The target is the anaerobic ribonucleoside-triphosphate reductase-activating protein from Eubacteriales.

Target sequence: MNWAEIKTNDIANGEGVRTSLFVSGCRHHCKNCFNSITWDFGYGNLFTEETMEEIFDSVDHDWINGITLLGGEPFEPENQKVLVPFLVMFREKFPNKNVWCYTGFTFEEILGTTEPKSRAATDISKEMLSLIDVLVDGPFIEDLHSITLKFRGSSNQRIIDIKKTAEQKKIVLYLE

Starting minibinder: DKEKLLEKMMKILEKLMKEGFPPEQFKTVMEVLRKIDDLEEIEEVFLSFLKNILELKRYRRYR

Modelled complex:
């Protein structure tokens, strides 16, 4: 997996103060995508142990609430393979910090309950979901965009509390 | 003086709010800066926040 940018002290991509990891690789190709350069899986830098250590160092402050995964598409099958081990180690080292993830897939697509079955539904996709606290799901749709939306680009997107959604067996929103 | 420095930073954020930047994040920024004792670190962290805030105006960073 490659990554395009690591943004520290980010207040725009999730609640609180975060380190945001912008991954490379996306097959959605949304019209007027904000990050179209990240569609290329080869763009940017290779994600290594040094990358992970840089992220861990960046969040090791009391005022940092956690990390955000976004950029290209974190749930592309190739990206899931790298992100799952990373998230396991992140949660072990920082059990009191949270994980936000932006995705162009829907929660239902990731779970594998849609027809046809989504490429996001892999043998590890449910494990990846379990390592995320807040999922911002759904494609960016320009006609539904408003600058007044909090932590999402268009009104079709949902801000989902993953743990509560799993416990209640229905979508529970973290924010409206 | 820490309080004078924070007052200057608050004024900069208020100016950005008048230019249309969302105000909810500014409270978070000031809450963080008040927790830091070292003046040089306060300045460094503030500049990091400011860089990120100014990038918001260019386009929406949400997917």
């Amino acid at each position: 997996m490659n990554w395009a940018e690591i943004k520290t002290n980010d207040i725009a991509n999730g609640e609180g103060v975060r380190t945001s990891l912008f991954v490379s690789g996306c097959r959605h190709h949304c019209k007027n995508c904000f990050n179209s350069i990240t569609w290329d899986f080869g763009y940017g830098n290779l994600f290594t142990e040094e990358t992970m250590e840089e992220i861990f160092d960046s969040v090791d402050h009391d005022w940092i609430n956690g990390i955000t995964l976004l950029g290209g598409e974190p749930f592309e099958p190739e990206n899931q393979k790298v992100l799952v081990p990373f998230l396991v180690m992140f949660r072990e080292k920082f059990p009191n910090k949270n994980v936000w993830c932006y995705t162009g897939f829907t929660f239902e697509e990731i779970l594998g309950t849609t027809e046809p079955k989504s490429r996001a539904a892999t043998d590890i996709s449910k494990e990846m979901l379990s390592l995320i606290d807040v999922l911002v799901d759904g494609p960016f749709i320009e006609d539904l965009h408003s600058i007044t939306l909090k932590f999402r680009g268009s009104s079709n997107q949902r801000i989902i509390d993953i743990k509560k959604t799993a416990e209640q067996k229905k979508i529970v929103l973290y924010l409206e | 003086d820490k309080e004078k420095l924070l007052e200057k930073m608050m004024k900069i954020l208020e100016k950005l709010m008048k230019e249309g930047f969302p105000p909810e994040q500014f409270k978070t920024v000031m809450e963080v800066l008040r927790k830091i004792d070292d003046l040089e670190e306060i300045e460094e962290v503030f500049l990091s926040f400011l860089k990120n805030i100014l990038e918001l105006k260019r386009y929406r960073r949400y997917r």

All structures and outcomes here are computed predictions, and none rests on a measurement.

## Mutant 1: V32W, S48L

With V32W and S48L, the design ranks far worse than the starting minibinder, which remains the template. Before the changes, V32 in binder helix 2 rests against target W63, and S48 in helix 3 hydrogen-bonds to target N9. The mutant cannot be placed reliably, so its contacts are unknown. A bulky indole may crowd target W63, but neither change is tested alone.

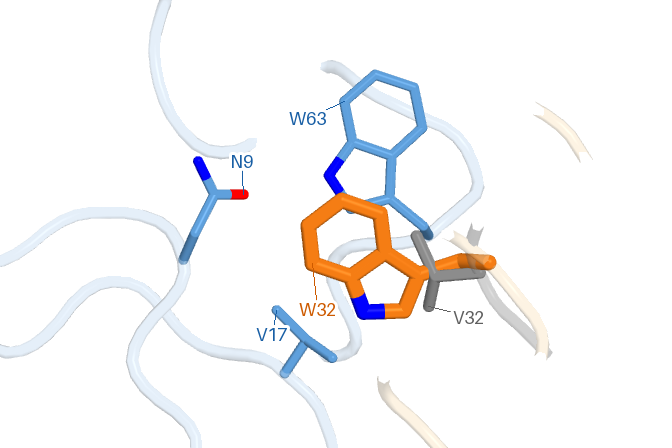
V32W near target N9, V17 and W63, with the old side chain gray, the new one orange and target residues blue. In every panel, a dashed line is a polar contact in that particular model; the text counts only contacts that most of the models share.

## Mutant 2: R61W, R63N

The changes R61W and R63N leave the ranking about level, and the template stays. In the binder's tail, R61 grazes target N13, N35 and L70, while W61 grazes A12. Binder R63 lies against target Y102, whereas N63 only brushes A12 and R152. These tail contacts appear to contribute little.

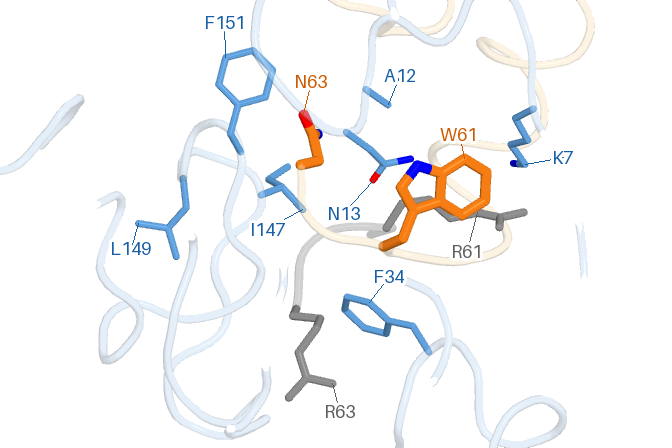
R61W and R63N, with the old binder overlaid on the new pose, near target residues including A12, N13 and F34.

## Mutant 3: V32A

V32A alone is expected to give a much stronger binder and is carried forward. Like valine, alanine touches target W63, but binder T28 now meets target G16, and binder K35 also reaches the W63 side chain. Removing valine's two methyl groups probably lets helix 2 settle closer, which would also fit crowding by tryptophan in mutant 1.

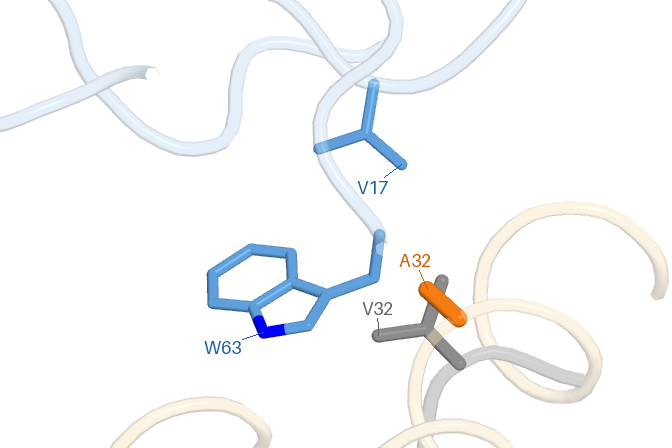
V32A beside target V17 and W63.

## Mutant 4: E41S, F49W

Combining E41S and F49W in helix 3 is computed to be highly unfavorable, and both are dropped. In the template, E41 only skims target H61 and W63, while F49 nestles among target N9, I11 and V17. No dependable pose emerges for the mutant. Tryptophan may overfill the phenylalanine site, though E41S cannot be ruled out.

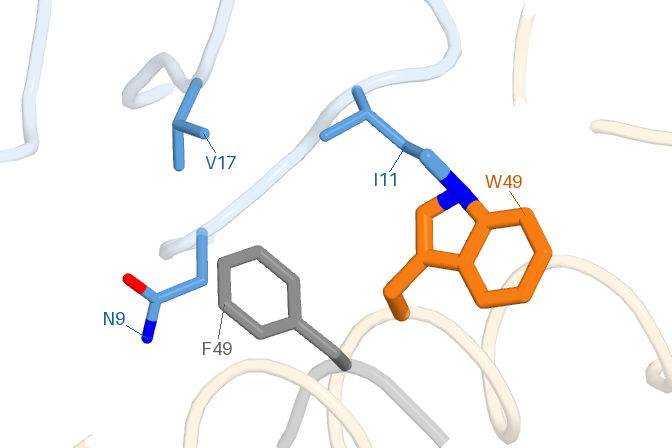
F49W among target N9, I11 and V17.

## Mutant 5: N52Q, L56M

With N52Q and L56M, the modelled interaction gets stronger, and both enter the template. Binder N52 touches target K7 and hydrogen-bonds to the backbone of T8 and N9. Glutamine, one methylene longer, bonds to the backbone of target N9 and I11 and also leans on I11. Binder M56 keeps leucine's contact with target A12 and adds I11.

Elsewhere, binder E41 gains contact with target W63, binder S48 loses its bond and packing with target N9, and binder E55 loses its salt bridge to target K7. Better coverage of hydrophobic I11 may outweigh those losses, but the share of each change is unknown.

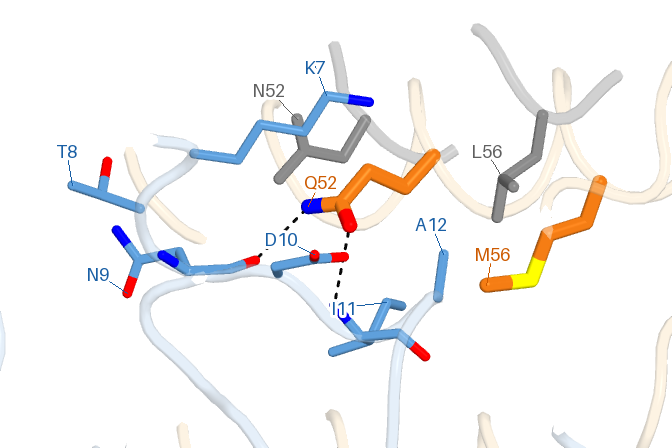
N52Q and L56M along target K7 through A12.

## Mutant 6: S48H, Q52M

The mutant carrying S48H and Q52M ranks far worse and is set aside. Where S48 hardly reaches target N9, H48 lies against it and hydrogen-bonds to the backbone of T8 and N9. Binder M52 touches target D10 and I11 but lacks the amide that bonds to their loop's backbone. Losing those bonds is a plausible cause, although histidine could carry a cost of its own.

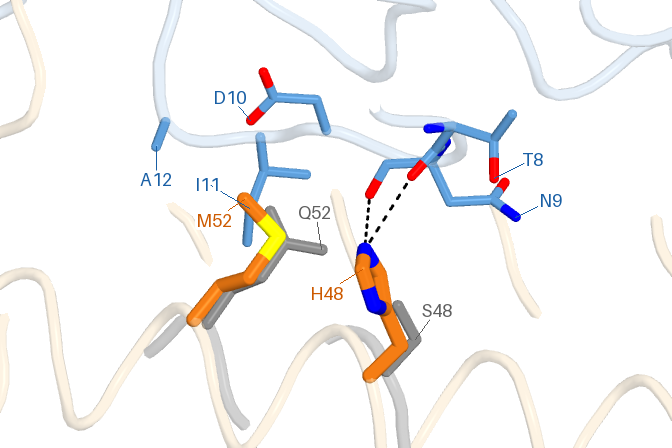
S48H and Q52M along target T8 through A12.

## Mutant 7: K35H, Y62E

Together, K35H and Y62E are expected to make a weaker binder, so the template stands. Binder H35 touches target D62 and W63, as lysine does. In the tail, Y62 lies against target F151 and R152, while E62 finds no lasting partner. Binder E41 also leaves target W63. Either the missing tyrosine ring or a poorer fit around W63 could be responsible.

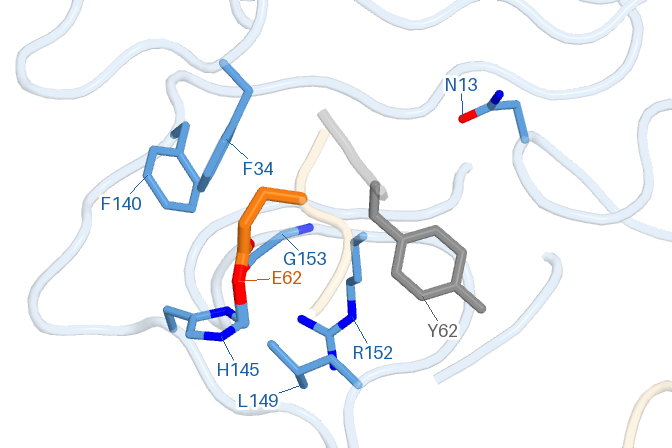
Y62E near target residues including F34, R152 and G153.

## Mutant 8: D38G

D38G is computed to be roughly neutral and is not kept. Neither aspartate nor glycine in this binder loop holds a contact with the target, which probably explains why removing the charge matters so little.

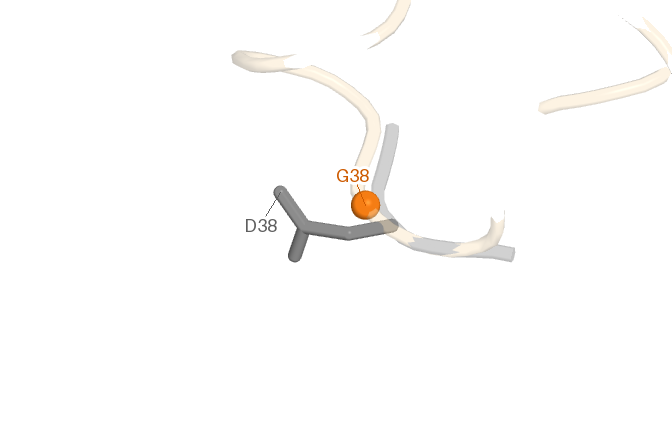
D38G, with no target residue close enough to draw.

## Mutant 9: F49L

With F49L alone, the modelled interaction gets weaker, and the template keeps phenylalanine. Leucine still touches target N9 and V17 but no longer reaches I11. Binder V45 gains target W63 and binder S48 regains its bond to target N9, while binder A32 and E41 lose W63 and binder K35 loses target D62. Being hydrophobic seems insufficient here: the phenyl ring appears to span the site in a way leucine cannot.

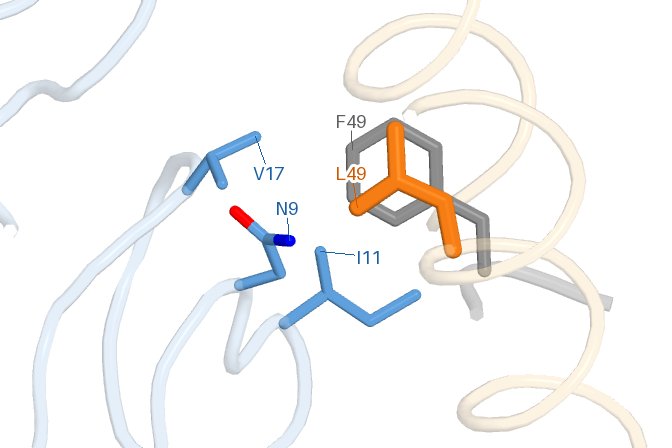
F49L among target N9, I11 and V17.

## Mutant 10: P22D, S48M

The pair P22D and S48M is computed to be favorable and joins the template. Binder P22 has no stable target contact, whereas D22 forms a salt bridge with target K150. Binder M48 extends over target T8 and N9, where serine only grazes N9. Binder Q52 also picks up target D10, and binder K35 lets go of target D62. Both the charge pairing and the reach of flexible methionine could help, and this mutant does not separate them.

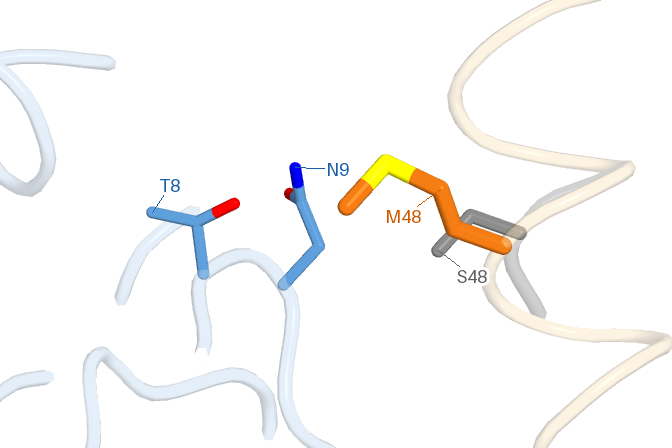
S48M beside target T8 and N9.

## Mutant 11: Y59K, R63N

With Y59K and R63N, the design ranks about the same, and neither is adopted. Binder position 59 has no consistent partner before or after. Binder R63 hydrogen-bonds to the target G72 backbone, forms a salt bridge with E73 and touches Y102 and T103, while N63 merely brushes target F34 and H145. The contacts do not explain why so much can be lost without penalty; perhaps the tail is mobile.

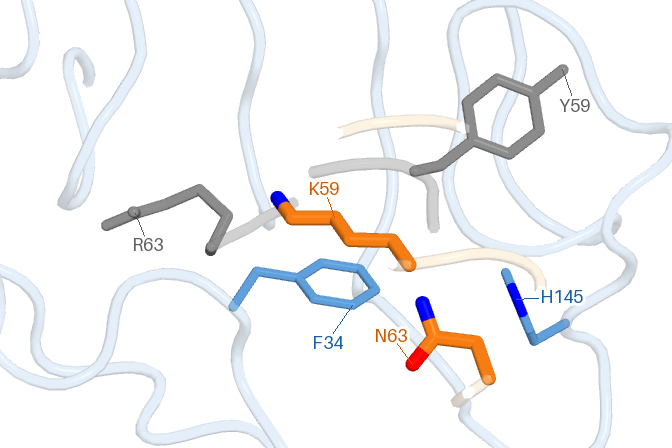
Y59K and R63N, with the old binder overlaid on the new pose and target F34 and H145 drawn.

## Mutant 12: K35Y, Y62Q

The K35Y, Y62Q mutant is expected to be a weaker binder and is discarded. Binder Y35 keeps lysine's contact with target W63 and adds D62. Binder Y62 lightly touches target F34, Y102 and G153, and Q62 only F34. The binder shifts on the target, and its V45 loses target N9. As in mutant 7, a ring at position 35 may fit poorly, but both mutants also alter position 62.

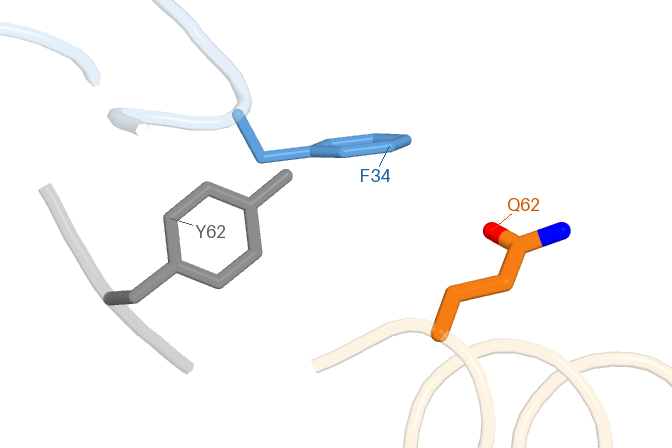
Y62Q near target F34, with the old binder overlaid on the new pose.

## Mutant 13: K11R

K11R leaves the modelled interaction essentially unchanged, and the template stays. The change preserves a positive charge on binder helix 1, where neither side chain keeps hold of the target.

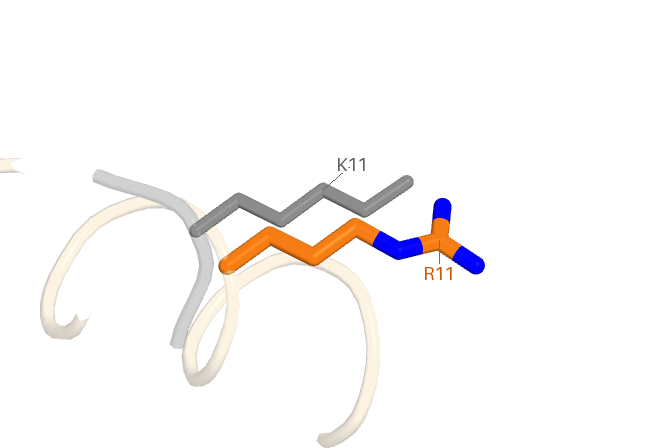
K11R, with no target residue near enough to show.

## Mutant 14: Q25L, I53L

Introducing Q25L and I53L is computed to be about neutral, and neither is retained. Binder Q25 hydrogen-bonds to the backbone of target I11, while L25 makes a nonpolar contact with that residue. Binder L53 meets target I11 more fully than isoleucine does, and binder Q52 loses target D10. Added hydrophobic contact may offset the lost bond.

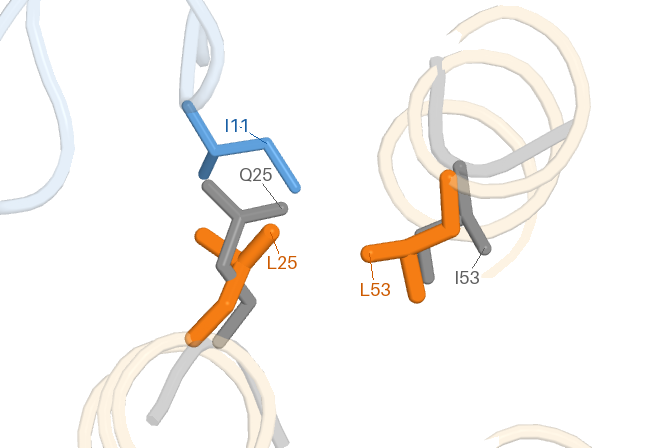
Q25L and I53L around target I11.

## Mutant 15: Y59K, R60M

Y59K with R60M ranks about level with the template, which is kept. Binder Y59, K59 and R60 all lack a persistent target contact, and M60 only skims target I147. There seems to be little here to gain or lose.

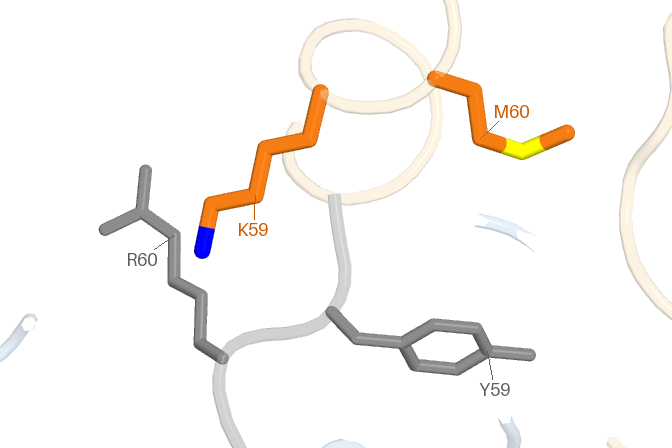
Y59K and R60M, with the old binder overlaid on the new pose and no target residue near enough to draw.

## Mutant 16: Q52E, Y59Q

With Q52E and Y59Q, the modelled interaction gets much weaker, and both are dropped. Binder E52 touches target I11 and A12 and forms a salt bridge with K7. However, it loses glutamine's bonds to the target N9 and I11 backbone and brings a negative charge close to target D10. Position 59 stays disengaged, so Q52E is the likelier cause: a carboxylate cannot donate hydrogen bonds as an amide does, and D10 would repel it.

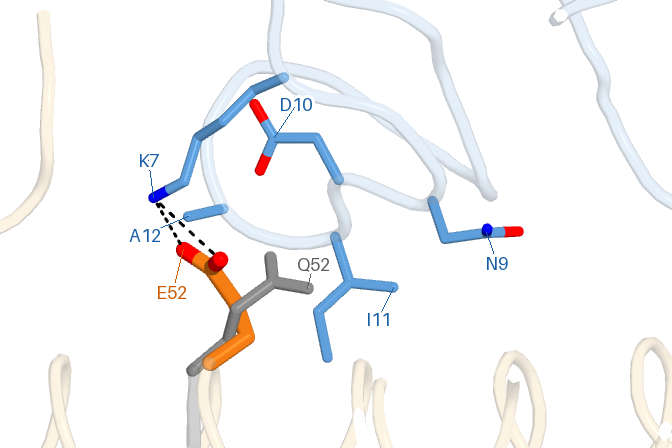
Q52E near target K7, N9, D10, I11 and A12.

## Mutant 17: Y59K, Y62Q

The Y59K, Y62Q mutant is expected to bind about as well as the template and does not replace it. Binder position 59 still has no regular partner, and Q62 gives up tyrosine's faint contacts with target F34, Y102 and G153. The pose moves: binder R63 gains target I147, binder Q52 loses target D10, and binder M56 loses target A12. Tolerance of Y62Q here points toward K35Y as the liability in mutant 12.

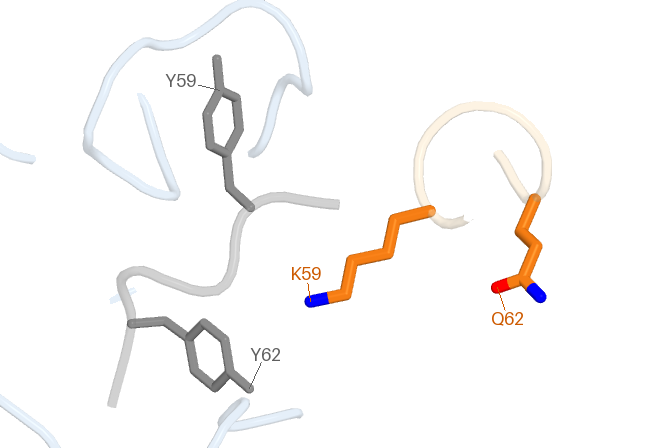
Y59K and Y62Q, with the old binder overlaid on the new pose and no target residue close enough to show.

## Final design

Mutant 10 is the best design overall. It carries P22D, V32A, S48M, N52Q and L56M, ranks far better than the start, and has a confidently predicted interface.

Final sequence: DKEKLLEKMMKILEKLMKEGFDPEQFKTVMEALRKIDDLEEIEEVFLMFLKQILEMKRYRRYR

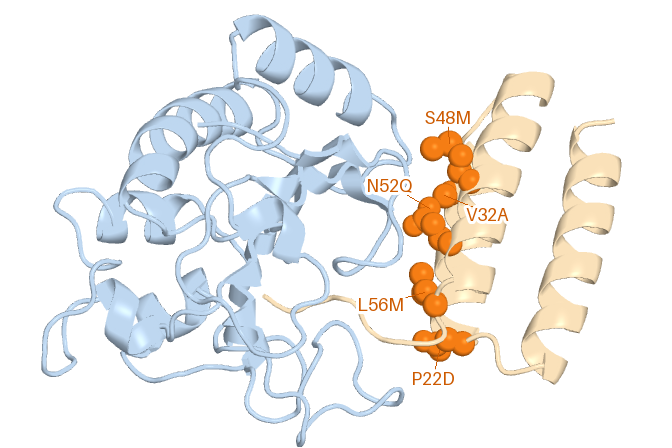
The final complex, with the target pale blue, the binder pale orange and side chains that differ from the start as orange spheres.

## What this target wants

The predictions favor a binder that covers the target loop from T8 to A12 and fits closely around target W63. At the loop, they favor phenylalanine at binder position 49, spanning target N9, I11 and V17, and glutamine at 52, bonding to the backbone. Leucine at 49 ranks worse, and mutants containing W49, M52 or E52 rank far worse, each alongside a second change. Flexible methionines at 48 and 56 extend the coverage, and aspartate at 22 joins binder E24 in pairing with target K150, though none of these three changes is tested alone.

Facing target W63, the clearest predicted preference is a small alanine at binder position 32, with binder K35, I36 and E41 completing the contact. Rings at 32 or 35 appear best avoided, on the evidence of paired changes. Binder positions 11 and 38 and most of the tail from 59 to 63 tolerate the changes tried, so the predictions favor a close fit at the main interface over extra contacts at its edge.